The target is a DUF2513 domain-containing protein from Salipiger.

Target sequence: MRRDDELIRQYMFEMEDSPEWVVWFMPDEGNEEEEAKYYHLRLLADEGFLQETGPNGCNFRITNAGHDFIGMMRDEGLWKQMKIRASTVVPRYGLRLLFEVGNAIVRNRLTELGVPLN

Starting binder sequence: SMTLKERGKAILERYAGTDDKDELIDQIKELNAYMAEYGRQEDADEEIAEEAMKAYRQARRILRELQ

A model of the two together, with the target as the first chain:
Amino acid sequence: MRRDDELIRQYMFEMEDSPEWVVWFMPDEGNEEEEAKYYHLRLLADEGFLQETGPNGCNFRITNAGHDFIGMMRDEGLWKQMKIRASTVVPRYGLRLLFEVGNAIVRNRLTELGVPLN
Amino acid sequence: SMTLKERGKAILERYAGTDDKDELIDQIKELNAYMAEYGRQEDADEEIAEEAMKAYRQARRILRELQ
């Protein structure tokens, strides 16, 4: 199954907009949309943007890194720039590279505004 | 007030054997809420949670067959 970056964005927004800080999601057998959703939540958890818990799994919460990633995603211009630049470096980039590209863009913006960096 | 274990047992008993579409929808919603609360609480009963998960899967299967 192939990762879709817009689904990653959509699911993270849904998680942040939830009134609950832990969401239980188990995909129904044979439901392609729900299986794709679970696949994307698992990828986010693999990279530490979500944490999956529970003895049977399927309980998800947003990590601090996940909130940082969401902050980038909500900026439409930044999100598009992240994808363009990541694809230039690695045509089939992973979530970690996408996040690190976002970090680099933000650091460059700070430098352009005259904000000293570490 | 009702403990998480008591809530789980009550949901399982209330919907036992149902094949009514509206009841299946309600069962799925209640079990989803139960499993989310289970994930928030560290000392929940694993046996009831496993039964709730199996009931959720079965309710989803039956509802799928009705649609």
């Amino acid at each position: 199954m192939r990762r879709d970056d817009e689904l990653i964005r959509q699911y993270m927004f849904e998680m942040e907009d939830s009134p609950e800080w832990v969401v239980w999601f188990m995909p129904d057998e044979g439901n392609e949309e729900e299986e794709a959703k679970y696949y994307h939540l698992r990828l986010l958890a693999d990279e530490g943007f979500l944490q999956e818990t529970g003895p049977n799994g399927c309980n998800f919460r947003i990590t601090n890194a996940g909130h940082d990633f969401i902050g980038m995603m909500r900026d439409e211009g930044l999100w598009k720039q992240m994808k363009i630049r990541a694809s230039t470096v690695v045509p089939r980039y992973g979530l970690r590279l996408l996040f690190e590209v976002g970090n680099a863009i933000v650091r460059n913006r700070l430098t352009e505004l005259g904000v000293p960096l570490n | 007030s009702m403990t998480l274990k008591e809530r789980g047992k009550a949901i399982l008993e209330r919907y036992a054997g149902t094949d009514d579409k509206d009841e299946l929808i309600d069962q799925i919603k209640e079990l989803n809420a139960y499993m989310a609360e289970y994930g928030r609480q560290e000392d929940a009963d694993e046996e009831i949670a496993e039964e709730a998960m199996k009931a959720y899967r079965q309710a989803r299967r039956i509802l799928r067959e009705l649609q």

All structures and binding outcomes described here are computed predictions, not measurements.

The first mutant carries Y56→D, and its predicted consequence for complex formation is a large loss. In the starting design, Y56 on the binder's third helix rests against target W24 and M26. With aspartate there, the binder cannot be placed reliably, probably because a short, charged side chain is a poor partner for these nonpolar groups. The starting design remains the incumbent, the best design so far.

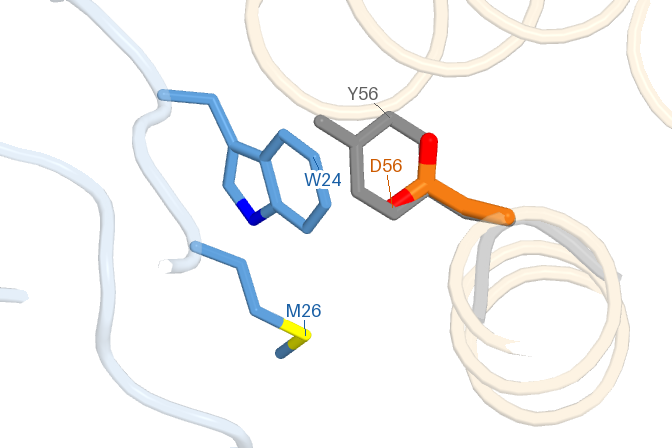
Y56→D laid onto the incumbent's pose near target W24 and M26, with the old side chain gray, the new one orange and target residues blue. Here and below, any dashes link polar atoms that lie close in one sampled model; the description keeps to bonds found in a majority of the models.

With M35→W and R40→S, both in helix 2, the modelled complex seems much more loosely bound. Binder M35 ordinarily touches target W24, while R40 forms a salt bridge with target E20, lies against W21 and V22, and hydrogen-bonds to the V22 backbone. The mutant has no dependable pose. Tryptophan may be too bulky or serine too short, but their effects cannot be separated.

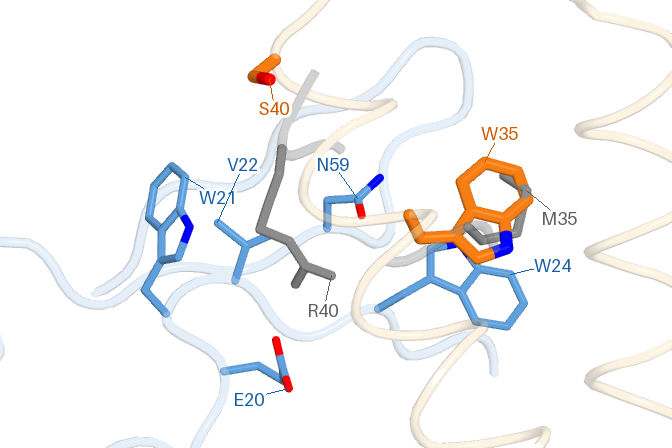
M35→W and R40→S with target E20, W21, V22, W24 and N59.

Introducing R64→K into helix 3 decreases the binder's predicted affinity. The arginine forms a salt bridge with target D28, and although lysine keeps the charge, the mutant's placement is uncertain. Arginine's longer reach and broad guanidinium group may be what this pairing needs.

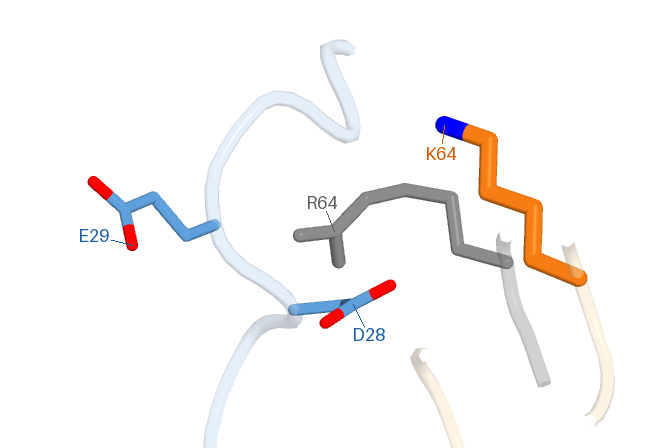
R64→K beside target D28 and E29.

As long as G39→W and R64→H are included, the binder is expected to fall far short of the incumbent. G39, in helix 2, just grazes target V22, T53 and N59, and may leave no room for an indole ring. Histidine, short and mostly neutral, is unlikely to preserve the salt bridge from R64 to target D28. Either mutation could explain why no convincing complex emerges.

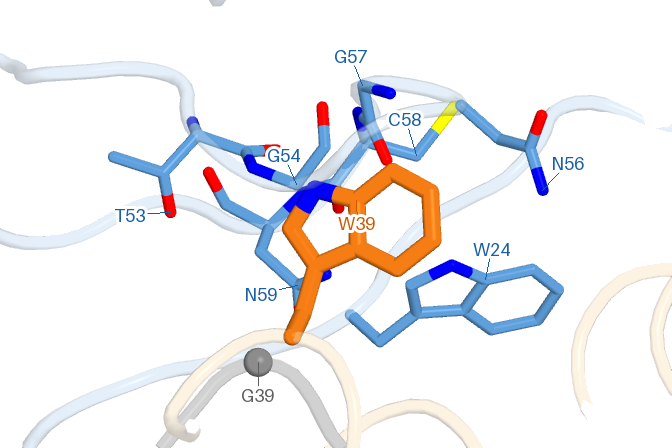
G39→W laid onto the incumbent's pose, among target residues including W24, T53 and N59.

For G39→A alone, the predicted consequence for complex formation is a large loss. Adding just a methyl group where the binder approaches target V22, T53 and N59 leaves it without a well-defined pose. Together with the preceding mutant, this suggests that glycine is useful because it lets helix 2 lie close to the target, although its backbone flexibility could also matter.

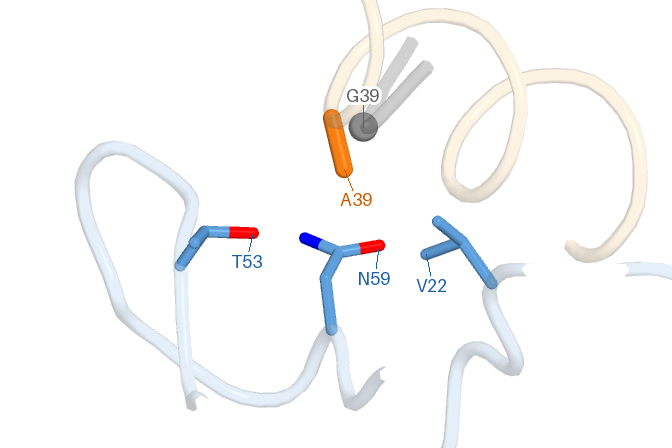
G39→A facing target V22, T53 and N59.

With N32→W in helix 2, the computed complex seems less tightly bound. Binder N32 touches target W24 and hydrogen-bonds to its backbone, whereas the mutant cannot be positioned with confidence. A large indole presumably fits poorly where a compact polar group meets the target's main chain.

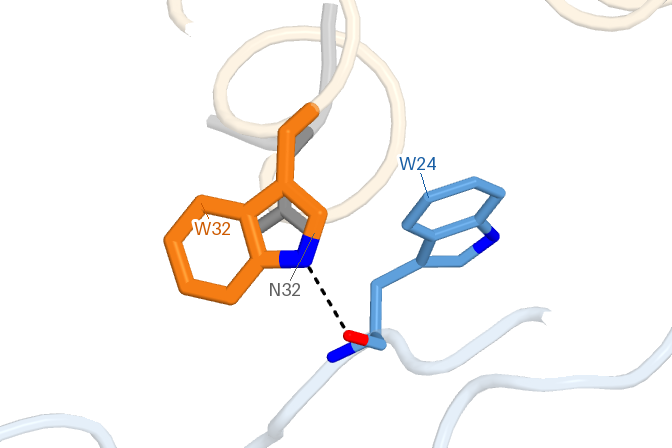
N32→W next to target W24.

Introducing R40→K into helix 2 increases the binder's predicted affinity. Lysine retains the salt bridge to target E20 and the packing against W21 and V22, but gives up the hydrogen bond to the V22 backbone. A positive tip on a nonpolar stem suits this patch, though the contacts do not explain why lysine is preferred. This mutant becomes the incumbent.

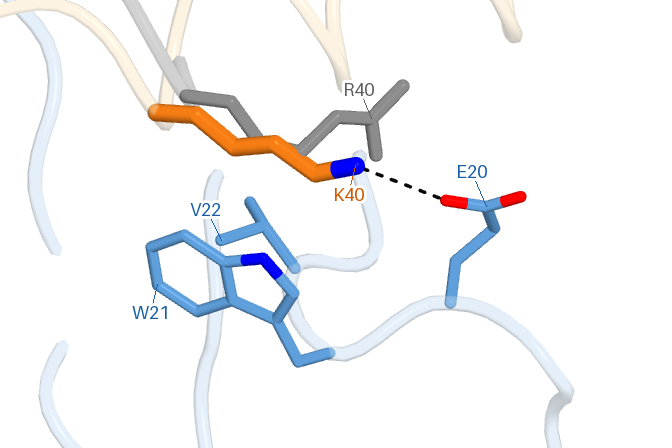
R40→K with target E20, W21 and V22.

As long as it carries N32→H and R57→Q, the binder is predicted to underperform the new incumbent. Histidine preserves both the packing and the backbone hydrogen bond at target W24. In helix 3, glutamine still touches target M26 but lacks the salt bridge that R57 makes to target E29 in the incumbent. The lost charge pair is a plausible cause, but neither mutation is tested alone.

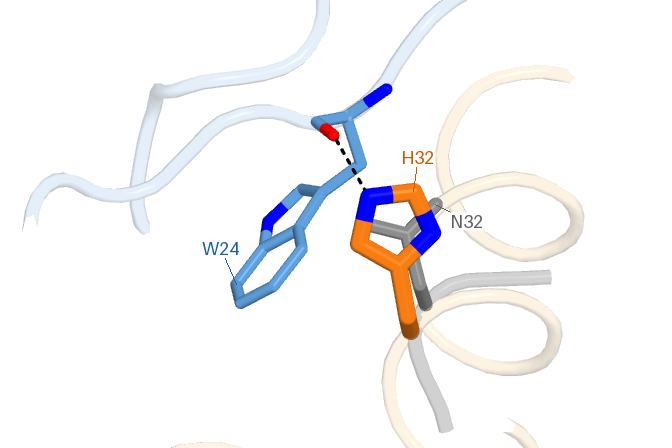
N32→H next to target W24.

The pair M53→Q and Y56→T brings a large predicted loss in complex formation. On the incumbent's helix 3, M53 lies against target M26 and N56, and Y56 against target W24. The mutant has no trustworthy placement. Glutamine is more polar than methionine and threonine much smaller than tyrosine, so together they probably strip away much of a nonpolar contact surface.

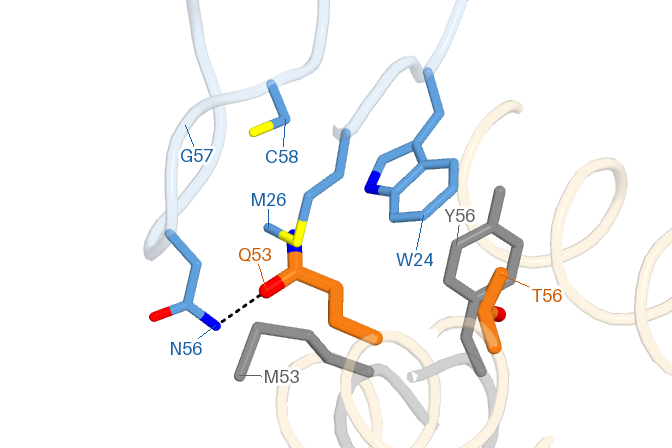
M53→Q and Y56→T near target residues including W24, M26 and N56.

With Y56→Q and R60→S, the modelled complex seems far more loosely bound. These helix 3 mutations remove the ring that meets target W24 and the arginine that lies along target D28 and forms salt bridges with D28 and E34. No reliable pose remains, which could reflect lost aromatic packing, lost charge pairing or both.

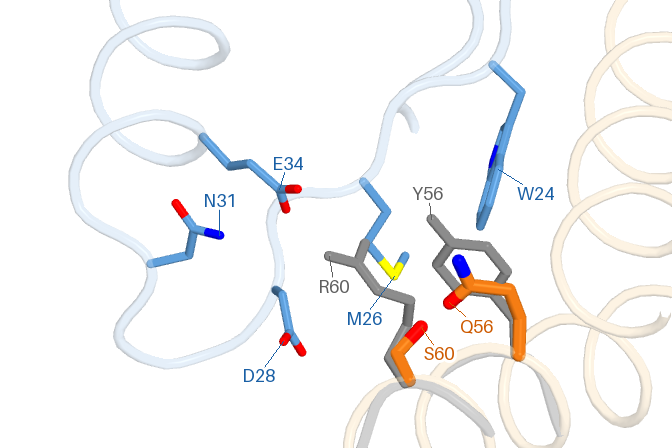
Y56→Q and R60→S laid onto the incumbent's pose near target W24, M26, D28 and E34.

Introducing A36→Y into helix 2 sharply decreases predicted affinity. The alanine only brushes target V22, W24 and N59, and with tyrosine the binder's position becomes uncertain. Whatever space surrounds the methyl group, it seems unable to hold a long, rigid aromatic side chain.

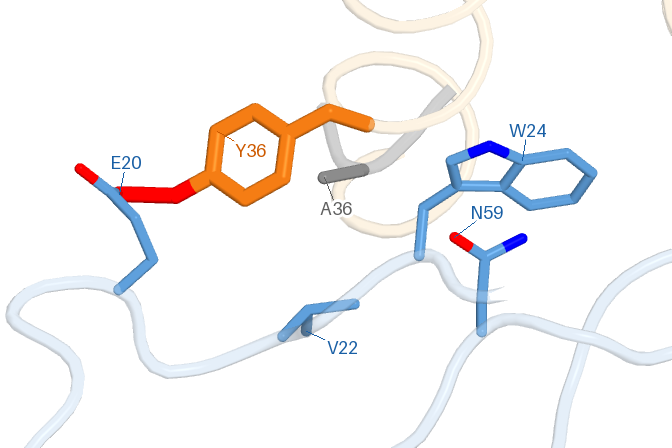
A36→Y among target E20, V22, W24 and N59.

As long as M35→F is present, the binder is expected to trail the incumbent by a wide margin. Methionine reaches from helix 2 to target W24, but the phenylalanine mutant finds no clear binding arrangement. Since both residues are nonpolar, the likely difference is shape: a flexible chain can mould itself to the target's indole in ways that a ring cannot.

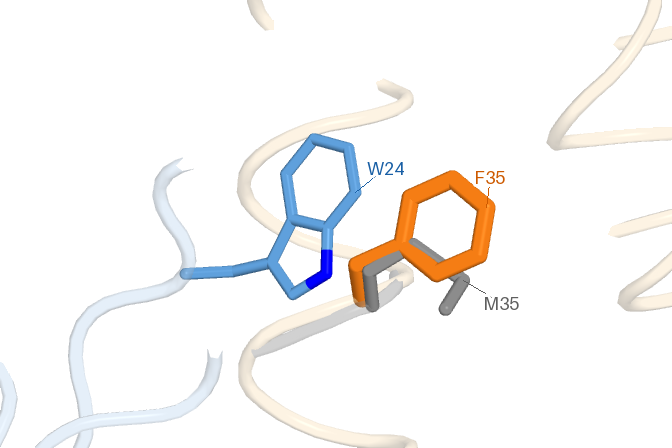
M35→F beside target W24.

For A16→E with A36→I, the predicted consequence for complex formation is a gain. Binder position 16 lies in a loop and makes no lasting target contact before or after. In helix 2, I36 packs against target E20 and V23, where alanine only skimmed nearby residues. Binder M35 also gains a backbone hydrogen bond to target N59, and M53 gains packing against target W24 while N32 loses it. Isoleucine plausibly fills a space that tyrosine overfills, although a contribution from E16 cannot be excluded. Both mutations join K40 in the incumbent.

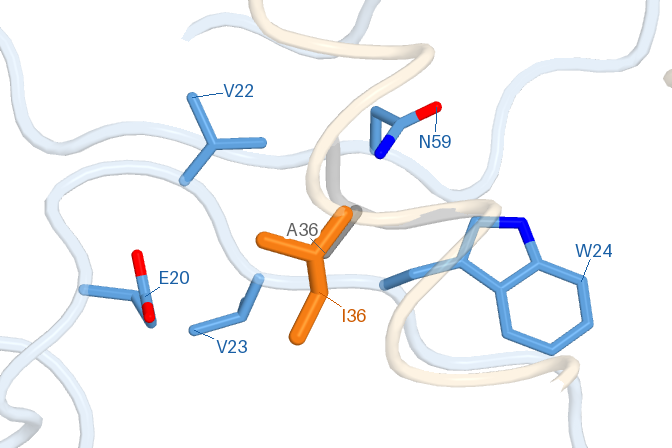
A36→I among target E20, V22, V23, W24 and N59.

With Y38→F and R60→Y, the computed complex seems much less tightly bound. Y38, in helix 2, rests on target P55 and loses only its hydroxyl, whereas replacing R60 removes the charge that pairs with target D28 and E34. The mutant cannot be placed reliably. The change at position 60 is chemically more drastic, but this pair does not prove it responsible.

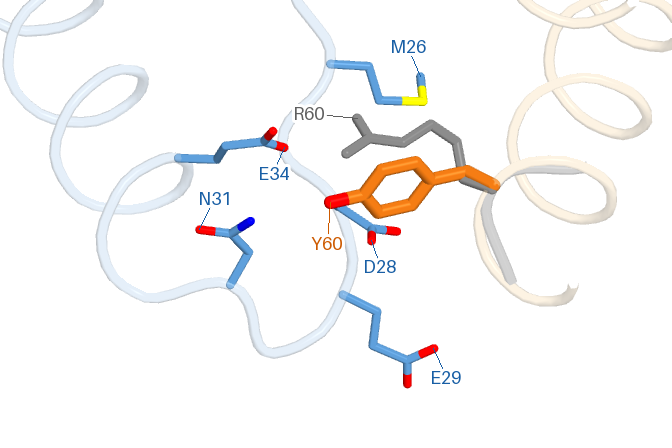
R60→Y laid onto the incumbent's pose near target residues including D28, E29 and E34.

Introducing E50→D into helix 3 leaves predicted affinity essentially unchanged. Both acids make only glancing contact with target N56, so shortening the side chain probably disturbs little. The incumbent keeps E50.

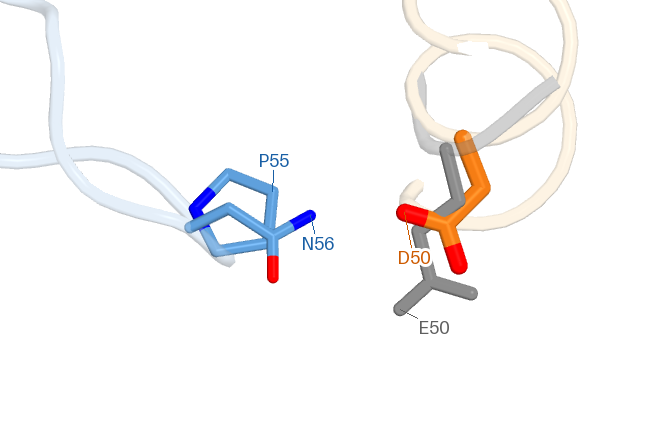
E50→D near target P55 and N56.

As long as Y38→V is included, the binder is predicted to outbind the incumbent. Valine maintains the contact from helix 2 to target P55, suggesting that a small nonpolar group is enough against the proline ring. Elsewhere, binder M53 loses its packing against target W24, and Y56 against target M26, so the contacts offer no clear reason for the gain. V38 is carried forward.

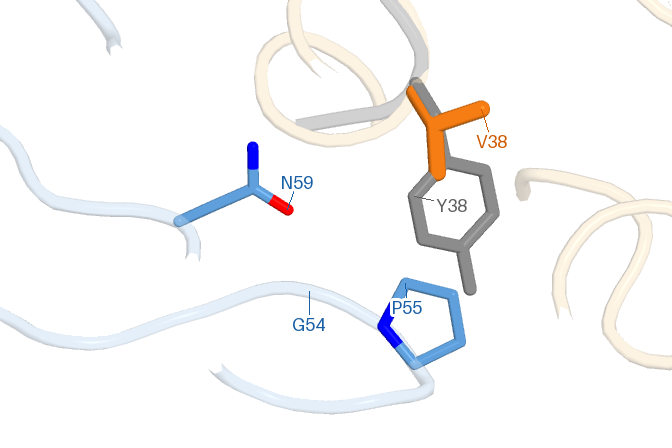
Y38→V with target G54, P55 and N59.

Combining M35→I with A49→K gives a large predicted loss in complex formation. In the incumbent, M35 touches target W24 and makes a backbone hydrogen bond to N59, while A49 in helix 3 sits against target P55. The mutant has no settled pose. Branched isoleucine may lack methionine's reach, and lysine may crowd the proline with a long, charged chain.

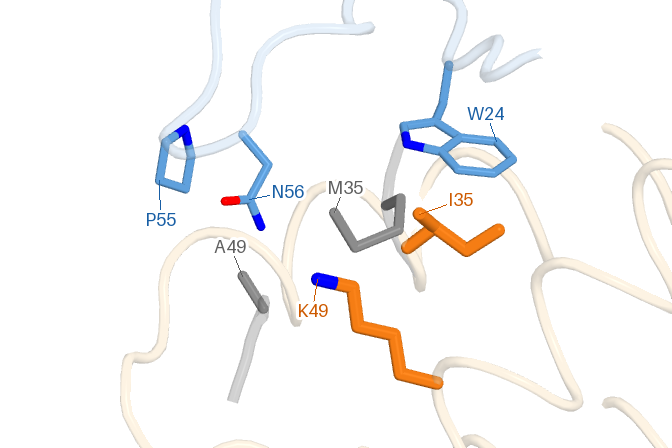
M35→I and A49→K near target W24, P55 and N56.

With Y56→N, the modelled complex seems far more loosely bound. The asparagine touches target M26 in place of W24, and other contacts shift. Binder N32 loses its hydrogen bond to the target W24 backbone, I36 its packing against target V23, and A49 its packing against target P55. In exchange, binder G39 makes a backbone hydrogen bond to target T53, M53 reaches target W24, and R60 hydrogen-bonds to the target M26 backbone. These additions apparently do not compensate. As with the other replacements here, the tyrosine ring seems important for seating the binder.

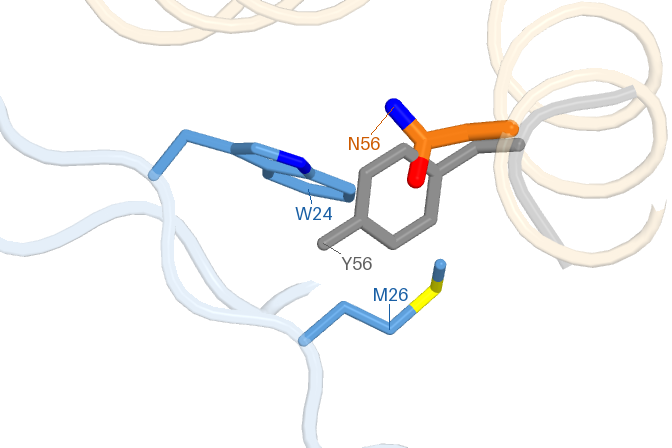
Y56→N beside target W24 and M26.

The best design overall carries A16→E, A36→I, Y38→V and R40→K. It is predicted to bind far better than the starting design, and its interface is modelled with confidence.

Final binder sequence: SMTLKERGKAILERYEGTDDKDELIDQIKELNAYMIEVGKQEDADEEIAEEAMKAYRQARRILRELQ

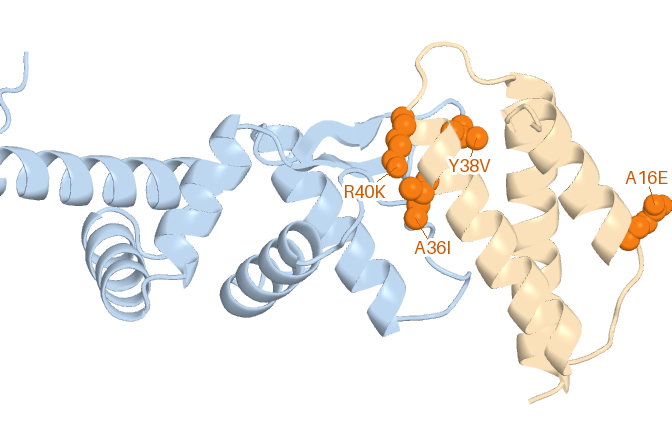
The whole final complex, with the target pale blue, the binder pale orange and the side chains that differ from the start as orange spheres.

Against this target, the predictions favor a binder that covers the nonpolar loop residues W24, M26 and P55 and offers positive charges to the flanking acids. At the centre, they favor tyrosine at binder position 56 and flexible methionine at 35, both against target W24, with the compact, polar N32 bonding to that residue's backbone. Binder M53 and R57 cover target M26, though neither is tested alone. Small nonpolar residues, V38 and A49, meet target P55.

Along helix 2, the predictions favor a close match in size: glycine at 39, a medium-sized aliphatic residue such as isoleucine at 36, and lysine at 40 to lie against target W21 and V22 and pair with E20. On helix 3, they favor arginines at 60 and 64 facing target E34 and D28, with the more direct evidence at 64.

The predictions argue against large aromatic rings at binder positions 32, 35 and 36, even a methyl group at 39, small polar residues at 56, and removal of the positive charges that face the target's acids. Similar chemistry alone is an unreliable guide, since the same exchange of arginine for lysine raises predicted affinity at position 40 and lowers it at 64.